Designing a minibinder against a Palleronia Hpt domain protein

The target is an Hpt domain protein from Palleronia, possibly a single domain of it: MIDDTPLIDMQRLAEMRDDFGAEILPELHALFVSEAAVLVERIGAEDGADLVPLVHTLKGSAQTMGMARLVLVCKQAETALHEGRKTDPAMIAHLVEQSADAFAGECGCQIRNSDKIGSAVMSR

The starting binder is: PSMDELVDEFAKEFKEILRELFDGQFSDEVFDEAVEEFREVMRDFVEEEEEKVGEEELRKRYKEFKKEALAYYFLELMKMKQENLN

Structure prediction before any mutation:
Amino acid sequence: MIDDTPLIDMQRLAEMRDDFGAEILPELHALFVSEAAVLVERIGAEDGADLVPLVHTLKGSAQTMGMARLVLVCKQAETALHEGRKTDPAMIAHLVEQSADAFAGECGCQIRNSDKIGSAVMSR
Amino acid sequence: PSMDELVDEFAKEFKEILRELFDGQFSDEVFDEAVEEFREVMRDFVEEEEEKVGEEELRKRYKEFKKEALAYYFLELMKMKQENLN
């Protein structure tokens, strides 16, 4: 079930940290957000068969980032498009945002350590 | 195992890591080119460091440099994807 699948595959994320170092994660996040913004805009603007390559590309990027729920939704969207059914671009866009936010949370992108350290010094 | 054997083993592992991360997103030629460049970089690194340090320290530095090389190529492939999108 899609609802039972986590937004982020934590085992995959741990492997990424071990293989590449944790400092890669903010850079990956920025690159994904940039790519996904273009894909989401085009998915909202296209129809029919022209959506298939866009959804396929988004699925690949989600797989690379360990965004397990987004991968499943993209797979289901590909199946629907292949069968001549419609997708829900707004739902895909929302899940992209949720997935990117969850990834940022795991890499610490939402906390600025220099700001926090400076605040603690000033408030002594 | 010798450092040459370690480099060869990691080159093979390197390709499989990239193939899994980018499954279906690039041709095998892209991965093969990255692997060959990686092999040369790691061999040069080992040759330079063998003159400077003992085996224990060499293996430690090799592991850290491997991690940096993998991260470099991961980010380069991510950037290549973004360029192809545009």
């Amino acid at each position: 079930m899609i609802d039972d699948t986590p937004l982020i595959d934590m085992q995959r994320l741990a492997e990424m940290r071990d293989d590449f170092g944790a400092e890669i994660l903010p850079e990956l996040h920025a690159l994904f957000v940039s790519e996904a913004a273009v894909l989401v805009e085009r998915i909202g603007a296209e129809d029919g068969a022209d959506l298939v390559p866009l959804v396929h590309t988004l699925k690949g990027s989600a797989q690379t980032m360990g965004m397990a729920r987004l991968v499943l939704v993209c797979k289901q969207a590909e199946t629907a498009l292949h069968e001549g059914r419609k997708t829900d671009p707004a739902m895909i866009a929302h899940l992209v945002e949720q997935s990117a936010d969850a990834f940022a949370g795991e890499c610490g992108c939402q906390i600025r350590n220099s700001d926090k350290i400076g605040s603690a010094v000033m408030s002594r | 195992p010798s450092m040459d054997e370690l480099v060869d083993e990691f080159a093979k592992e390197f390709k499989e890591i990239l193939r899994e991360l980018f499954d279906g997103q690039f041709s095998d030629e892209v991965f093969d080119e990255a692997v060959e460049e990686f092999r040369e970089v790691m061999r040069d690194f080992v040759e330079e460091e063998e003159e400077k340090v003992g085996e224990e320290e060499l293996r430690k530095r090799y592991k850290e440099f491997k991690k940096e090389a993998l991260a470099y190529y991961f980010l380069e492939l991510m950037k290549m994807k973004q360029e192809n999108l545009n």

All structures and outcomes here are computed, with each verdict resting on a model's score for the interface and none on a laboratory measurement.

1. What does lysine in place of Leu70, on the binder's third helix, do? The candidate is a poorer predicted binder than the starting design. Lysine still rests against the target's Phe20, and the binder's Glu20 and Gln82 gain polar contacts. But the first helix loosens: Leu21 leaves the target's Phe20 and Thr64, and Phe22 also leaves Thr64. Those losses may outweigh the gains.

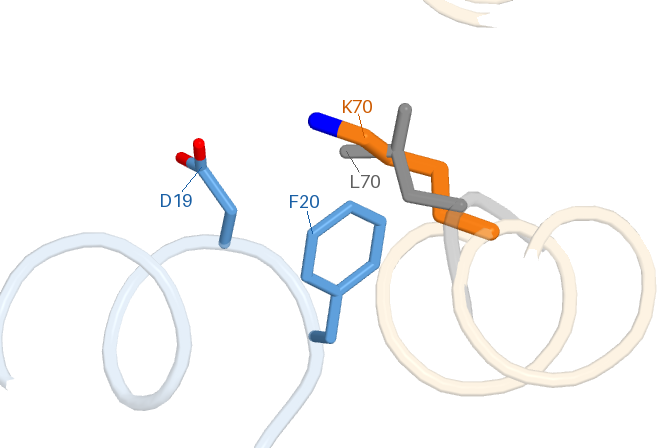
Lysine in place of Leu70 with the target's Asp19 and Phe20; in the close-ups, the old side chain is gray, the new one orange and the target's residues blue. Here and below, any dashes link polar atoms that lie close in one sampled model; the text follows the consensus of the predictions, so the two can differ.

2. How does tryptophan fare in place of Phe74, on the same helix? It is far inferior by the score. Phenylalanine sits among the target's Met16, Phe20, Ile24, Leu28 and Thr64, a largely hydrophobic patch. Tryptophan keeps these partners except Ile24, which suggests that the larger double ring fits the space less well.

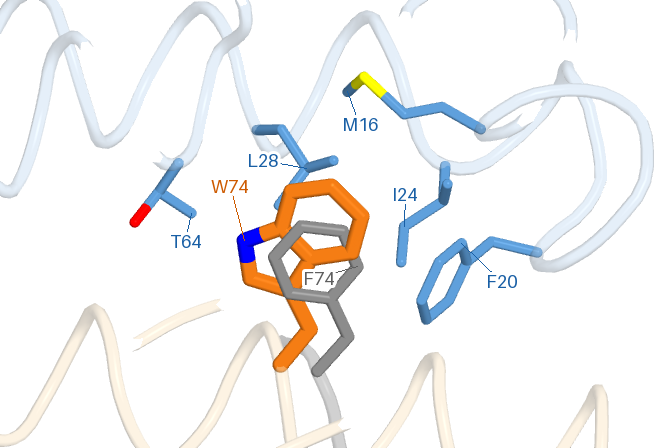
Tryptophan in place of Phe74, with the target's Met16, Phe20, Ile24, Leu28 and Thr64.

3. What follows from arginine in place of Lys81, near the end of the third helix? This candidate is expected to be a weaker binder. Both residues form a salt bridge with the target's Glu35. Arginine trades lysine's hydrogen bond to the target's Ser61 for simple packing, and adds hydrogen bonds to Thr64 and the Gly60 backbone. The contacts do not readily explain the decline.

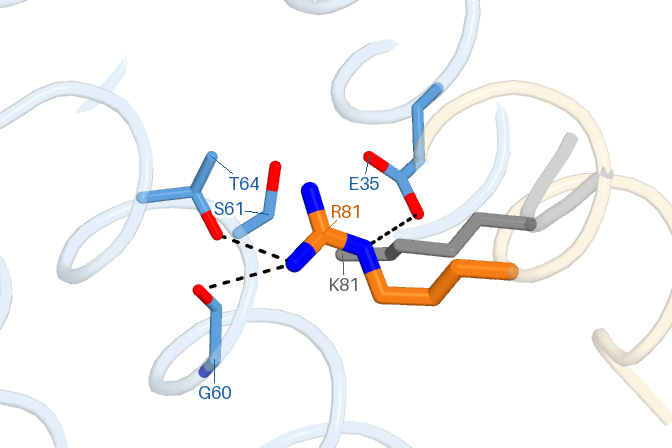
Arginine in place of Lys81, with the target's Glu35, Gly60, Ser61 and Thr64.

4. And arginine one position along, in place of Gln82? The result is a better predicted binder and becomes the running best. Arginine keeps glutamine's hydrogen bond to the target's Ser34 and also lies against Ser34 and Glu35, while the binder's Lys81 settles against the target's Ser61. A long, positive side chain plausibly suits this acidic neighborhood, although it forms no salt bridge in the model.

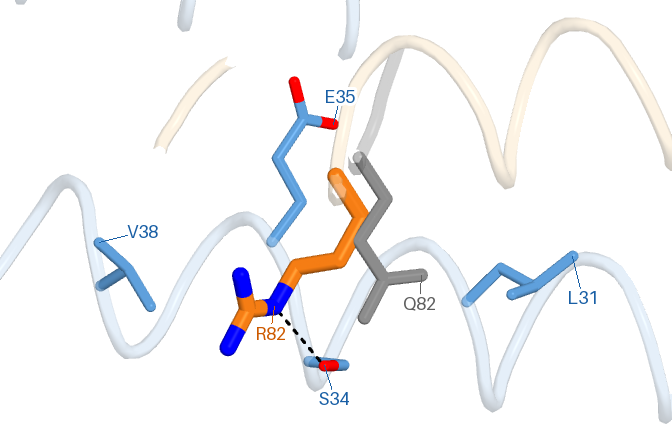
Arginine in place of Gln82, with the target's Leu31, Ser34, Glu35 and Val38.

5. What happens with leucine in place of Met78, on the third helix? Predicted binding falls well below the running best. Methionine reaches the target's Leu31 and Phe32, whereas leucine reaches only Leu31. The binder's Ile17, Phe22 and Lys81 lose contacts too. Both residues are hydrophobic, so the difference probably lies in shape, methionine being longer, unbranched and more flexible.

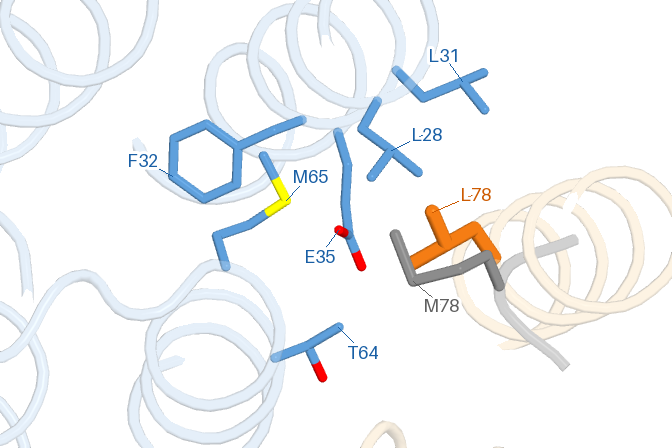
Leucine in place of Met78, with the target's Leu28, Leu31, Phe32, Glu35, Thr64 and Met65.

6. What is the effect of tyrosine in place of Lys67, earlier in that helix? The candidate is a much poorer predicted binder. Lysine lies against the target's Asp19 and Phe20, and with tyrosine the model cannot place the binder reliably. Losing a flexible, positive side chain beside an aspartate may matter, but there are no dependable new contacts to confirm it.

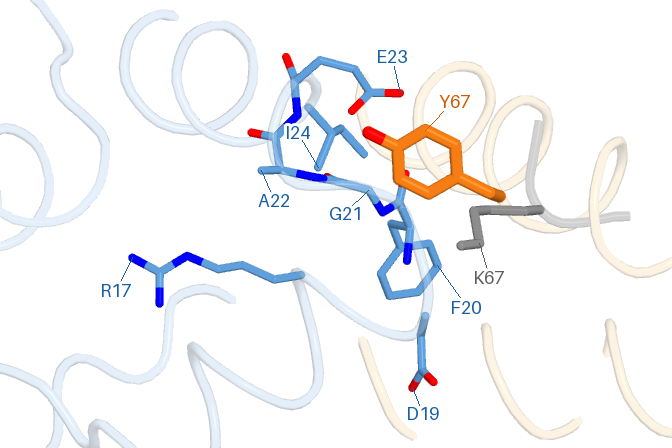
Tyrosine in place of Lys67, with the variant laid onto the earlier design's pose, beside the target's Arg17, Asp19, Phe20, Gly21, Ala22, Glu23 and Ile24.

7. How does the first helix take arginine in place of Ile17? By the score, this candidate is inferior. Isoleucine touches the ring of the target's Phe20. Arginine gives that up for a salt bridge with Asp19, which also brings its charge near the target's positive Arg12, and the binder's Phe74 loses the target's Ile24. Repulsion and lost hydrophobic contact seem to cost more than the bridge returns.

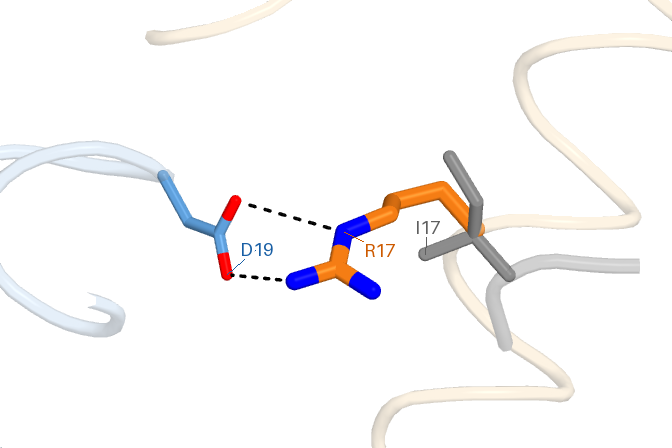
Arginine in place of Ile17, with the old binder laid onto the new pose, beside the target's Asp19.

8. What about arginine in place of Leu70? It is expected to give a stronger binder, and it joins Arg82 in the running best. Arginine keeps leucine's contact with the target's Phe20, adds one with Asp19 and hydrogen-bonds to the Asp19 backbone. The binder's Ile17 and Leu21 gain contacts, although Arg82 lets go of the target's Ser34. Since lysine scored lower here, arginine's reach and hydrogen bonding probably count for more than charge alone.

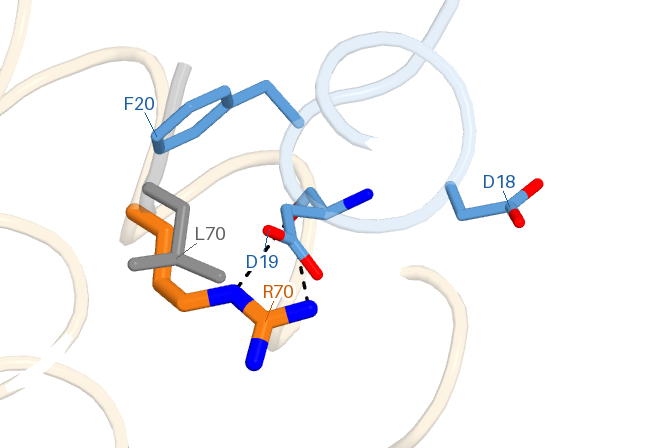
Arginine in place of Leu70, with the old binder laid onto the new pose, beside the target's Asp18, Asp19 and Phe20.

9. What does valine in place of Glu48 do on the second helix? It yields a poorer predicted binder. Glutamate forms a salt bridge with Arg124, the last residue of the target sequence, while the short, uncharged valine finds no lasting partner. The binder's Arg70 also loses the target's Asp19. The missing charge pair is the likeliest cause.

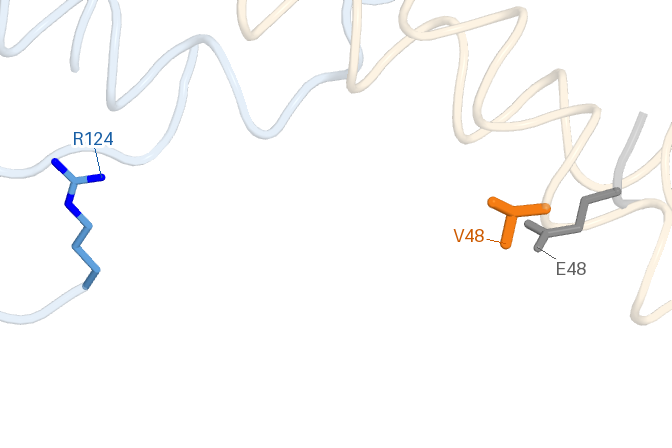
Valine in place of Glu48, with the target's Arg124.

10. How does phenylalanine fare in place of Gln25, in the loop after the first helix? A much weaker binder is expected. Glutamine nestles against the target's Gly60 and hydrogen-bonds to its backbone and to Thr64. Phenylalanine's ring can make neither bond and holds no consistent contact, and the binder's Arg70 again loses the target's Asp19. This loop position appears to need a polar side chain.

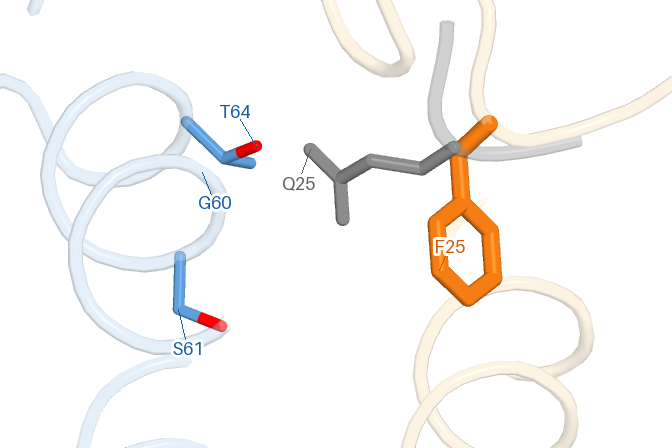
Phenylalanine in place of Gln25, with the target's Gly60, Ser61 and Thr64.

11. What comes of tryptophan in place of Phe65, on the third helix? The score puts it far below the running best. Phenylalanine supports Val121 and Arg124 in the target's C-terminal segment, but tryptophan makes no persistent contact with the target. The bulkier ring may be unable to sit in the same place.

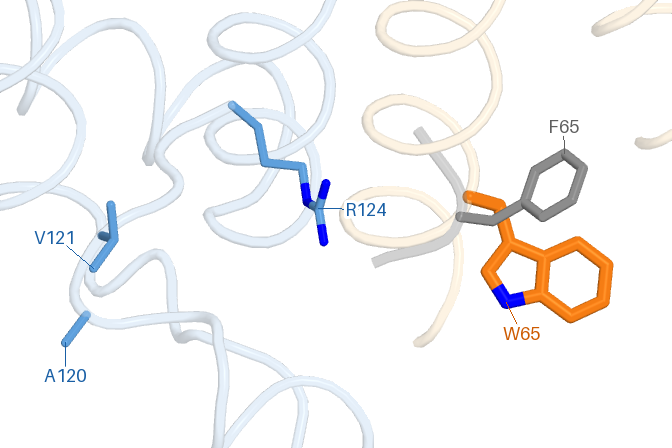
Tryptophan in place of Phe65, with the target's Ala120, Val121 and Arg124.

12. And tyrosine in place of the binder's Arg70? This candidate is inferior by the score. Tyrosine touches the target's Phe20 but drops both the packing and the backbone hydrogen bond with Asp19. Leucine, lysine, arginine and tyrosine all reach Phe20 from here, so engaging Asp19 is probably what sets arginine apart.

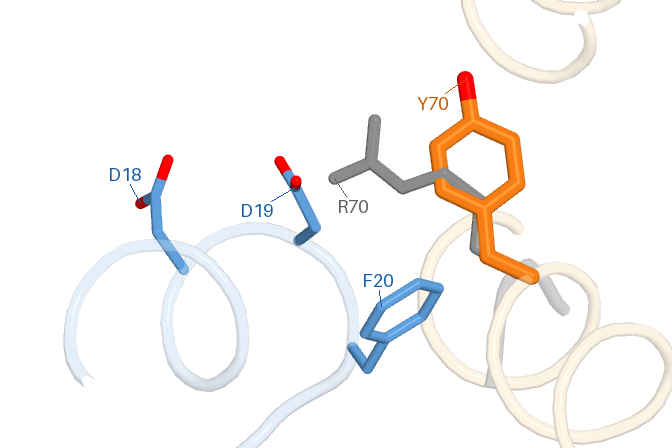
Tyrosine in place of Arg70, with the target's Asp18, Asp19 and Phe20.

13. What happens with leucine in place of Phe22, on the first helix? The candidate is superior by the score and takes over as the running best. Either residue touches the target's Thr64, so the visible changes lie elsewhere. The binder's Leu21 gains the target's Met16, and Arg82 regains its hydrogen bond to Ser34. The binder's Met78 shifts from the target's Leu28 and Leu31 to Thr64, which Phe74 leaves. The smaller side chain may let the helices settle differently, though these mixed changes give no clear explanation.

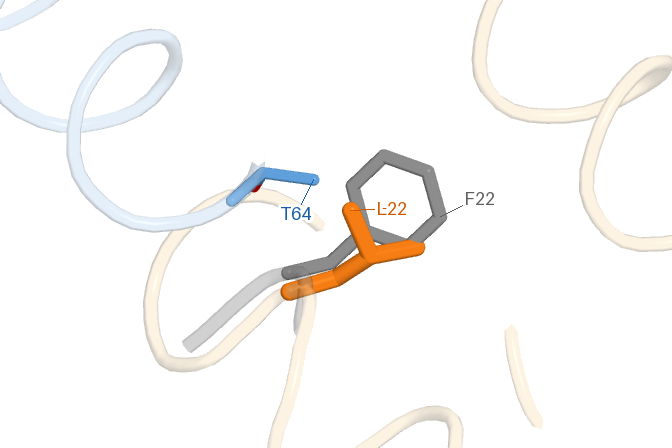
Leucine in place of Phe22, with the target's Thr64.

14. How does arginine compare in place of Lys67? Predicted binding is essentially unchanged, and the running best keeps lysine. In this design lysine only grazes the target from Asp18 to Gly21. Arginine lies against Asp19, Phe20 and Gly21 and hydrogen-bonds to the Asp18 backbone, to no evident benefit. Together with the tyrosine result, this suggests that either long, positive residue will serve.

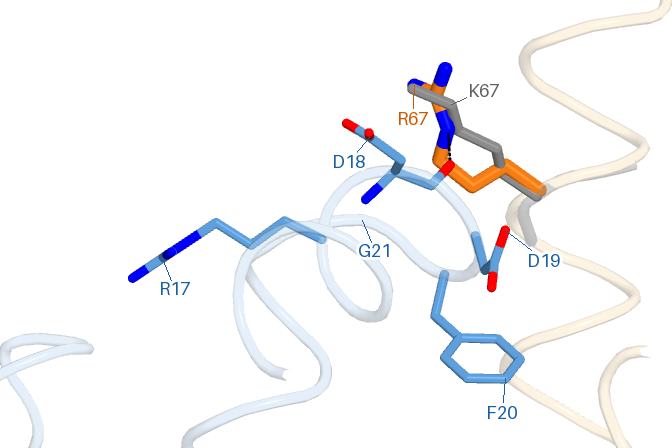
Arginine in place of Lys67, with the target's Arg17, Asp18, Asp19, Phe20 and Gly21.

15. What does lysine in place of Tyr73 do on the third helix? It makes a far poorer predicted binder. Tyrosine rests against the target's Val121, and with lysine the model finds no trustworthy arrangement of the complex. A charged chain is probably a poor substitute for a ring beside valine, though the ring might also support the binder's own fold.

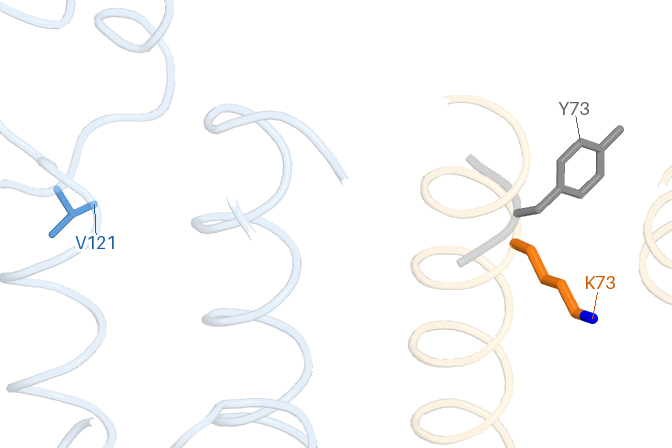
Lysine in place of Tyr73, with the target's Val121.

16. What is the effect of glutamine in place of Phe45, on the second helix? The candidate is expected to bind much more weakly. Phenylalanine lies against the target's Arg124, whereas glutamine keeps no regular contact. The binder's Glu48 loses its salt bridge to Arg124, and Val41 loses the target's Val121. The ring seems to hold the arginine in position for its acidic partner.

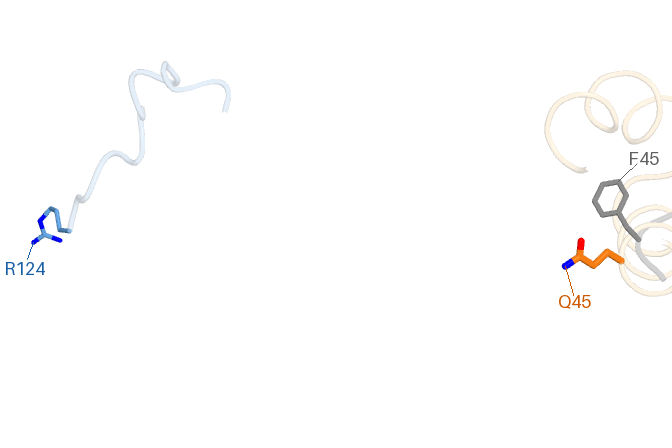
Glutamine in place of Phe45, with the target's Arg124.

17. How does glutamine fare in place of Leu21, on the first helix? It is a poorer predicted binder. Leucine touches the target's Arg12, Met16 and Phe20, and its backbone hydrogen-bonds to Thr64. Glutamine exchanges all this for hydrogen bonding with Arg12 alone, which apparently does not make up for the hydrophobic contact lost.

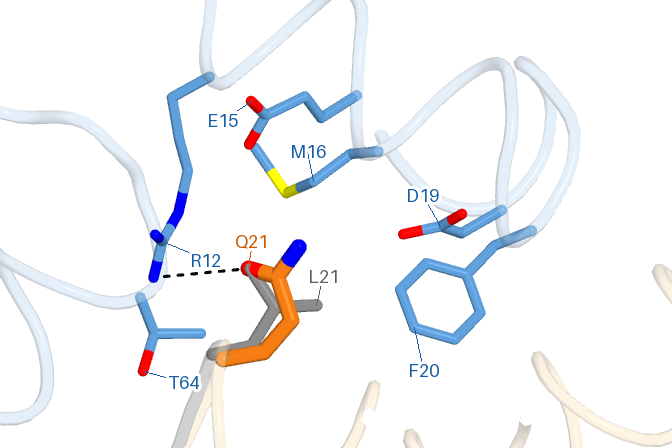
Glutamine in place of Leu21, with the target's Arg12, Glu15, Met16, Asp19, Phe20 and Thr64.

The best design overall is candidate 13, with arginine in place of Gln82, arginine in place of Leu70 and leucine in place of Phe22. It is far superior to the start by the score, and its interface is modelled with confidence.

Its sequence is: PSMDELVDEFAKEFKEILRELLDGQFSDEVFDEAVEEFREVMRDFVEEEEEKVGEEELRKRYKEFKKEARAYYFLELMKMKRENLN

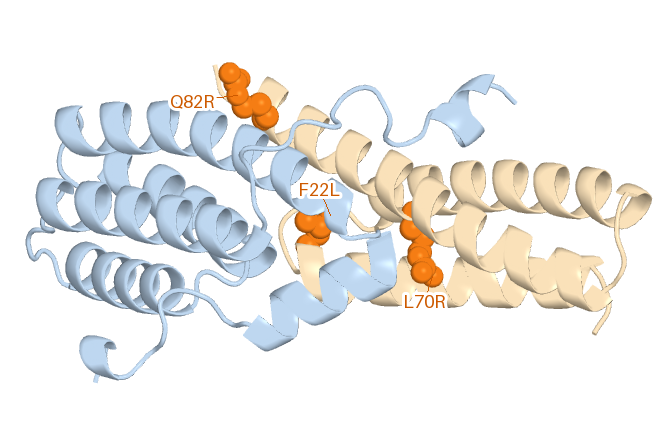
The whole final complex, with the target in pale blue, the binder in pale orange and the side chains that differ from the start as orange spheres.

The predictions favor a hydrophobic center on the target's Met16, Phe20, Ile24 and Leu28, covered by the binder's Ile17, Leu21, Ala71, Phe74 and Leu75. Nearby, beside the target's Thr64, they prefer leucine to phenylalanine at binder position 22, and they prefer methionine to leucine at 78.

Around that center they favor specific polar side chains. The binder's Gln25 bonds to the target's Gly60 and Thr64, Lys81 to Glu35 and Ser61, Arg82 to Ser34, and Arg70 to the Asp19 backbone. Binder position 67 accepts lysine or arginine. For the target's Val121 and Arg124, the predictions favor the rings of the binder's Phe45, Phe65 and Tyr73, with Glu48 supplying a negative charge.

They disfavor enlarging the binder's Phe65 or Phe74 to tryptophan, putting polar or charged residues at 17, 21, 45 or 73, and putting rings at 25, 67 or 70. Lysine and arginine need to be judged site by site, since the predictions prefer arginine at 70 and lysine at 81.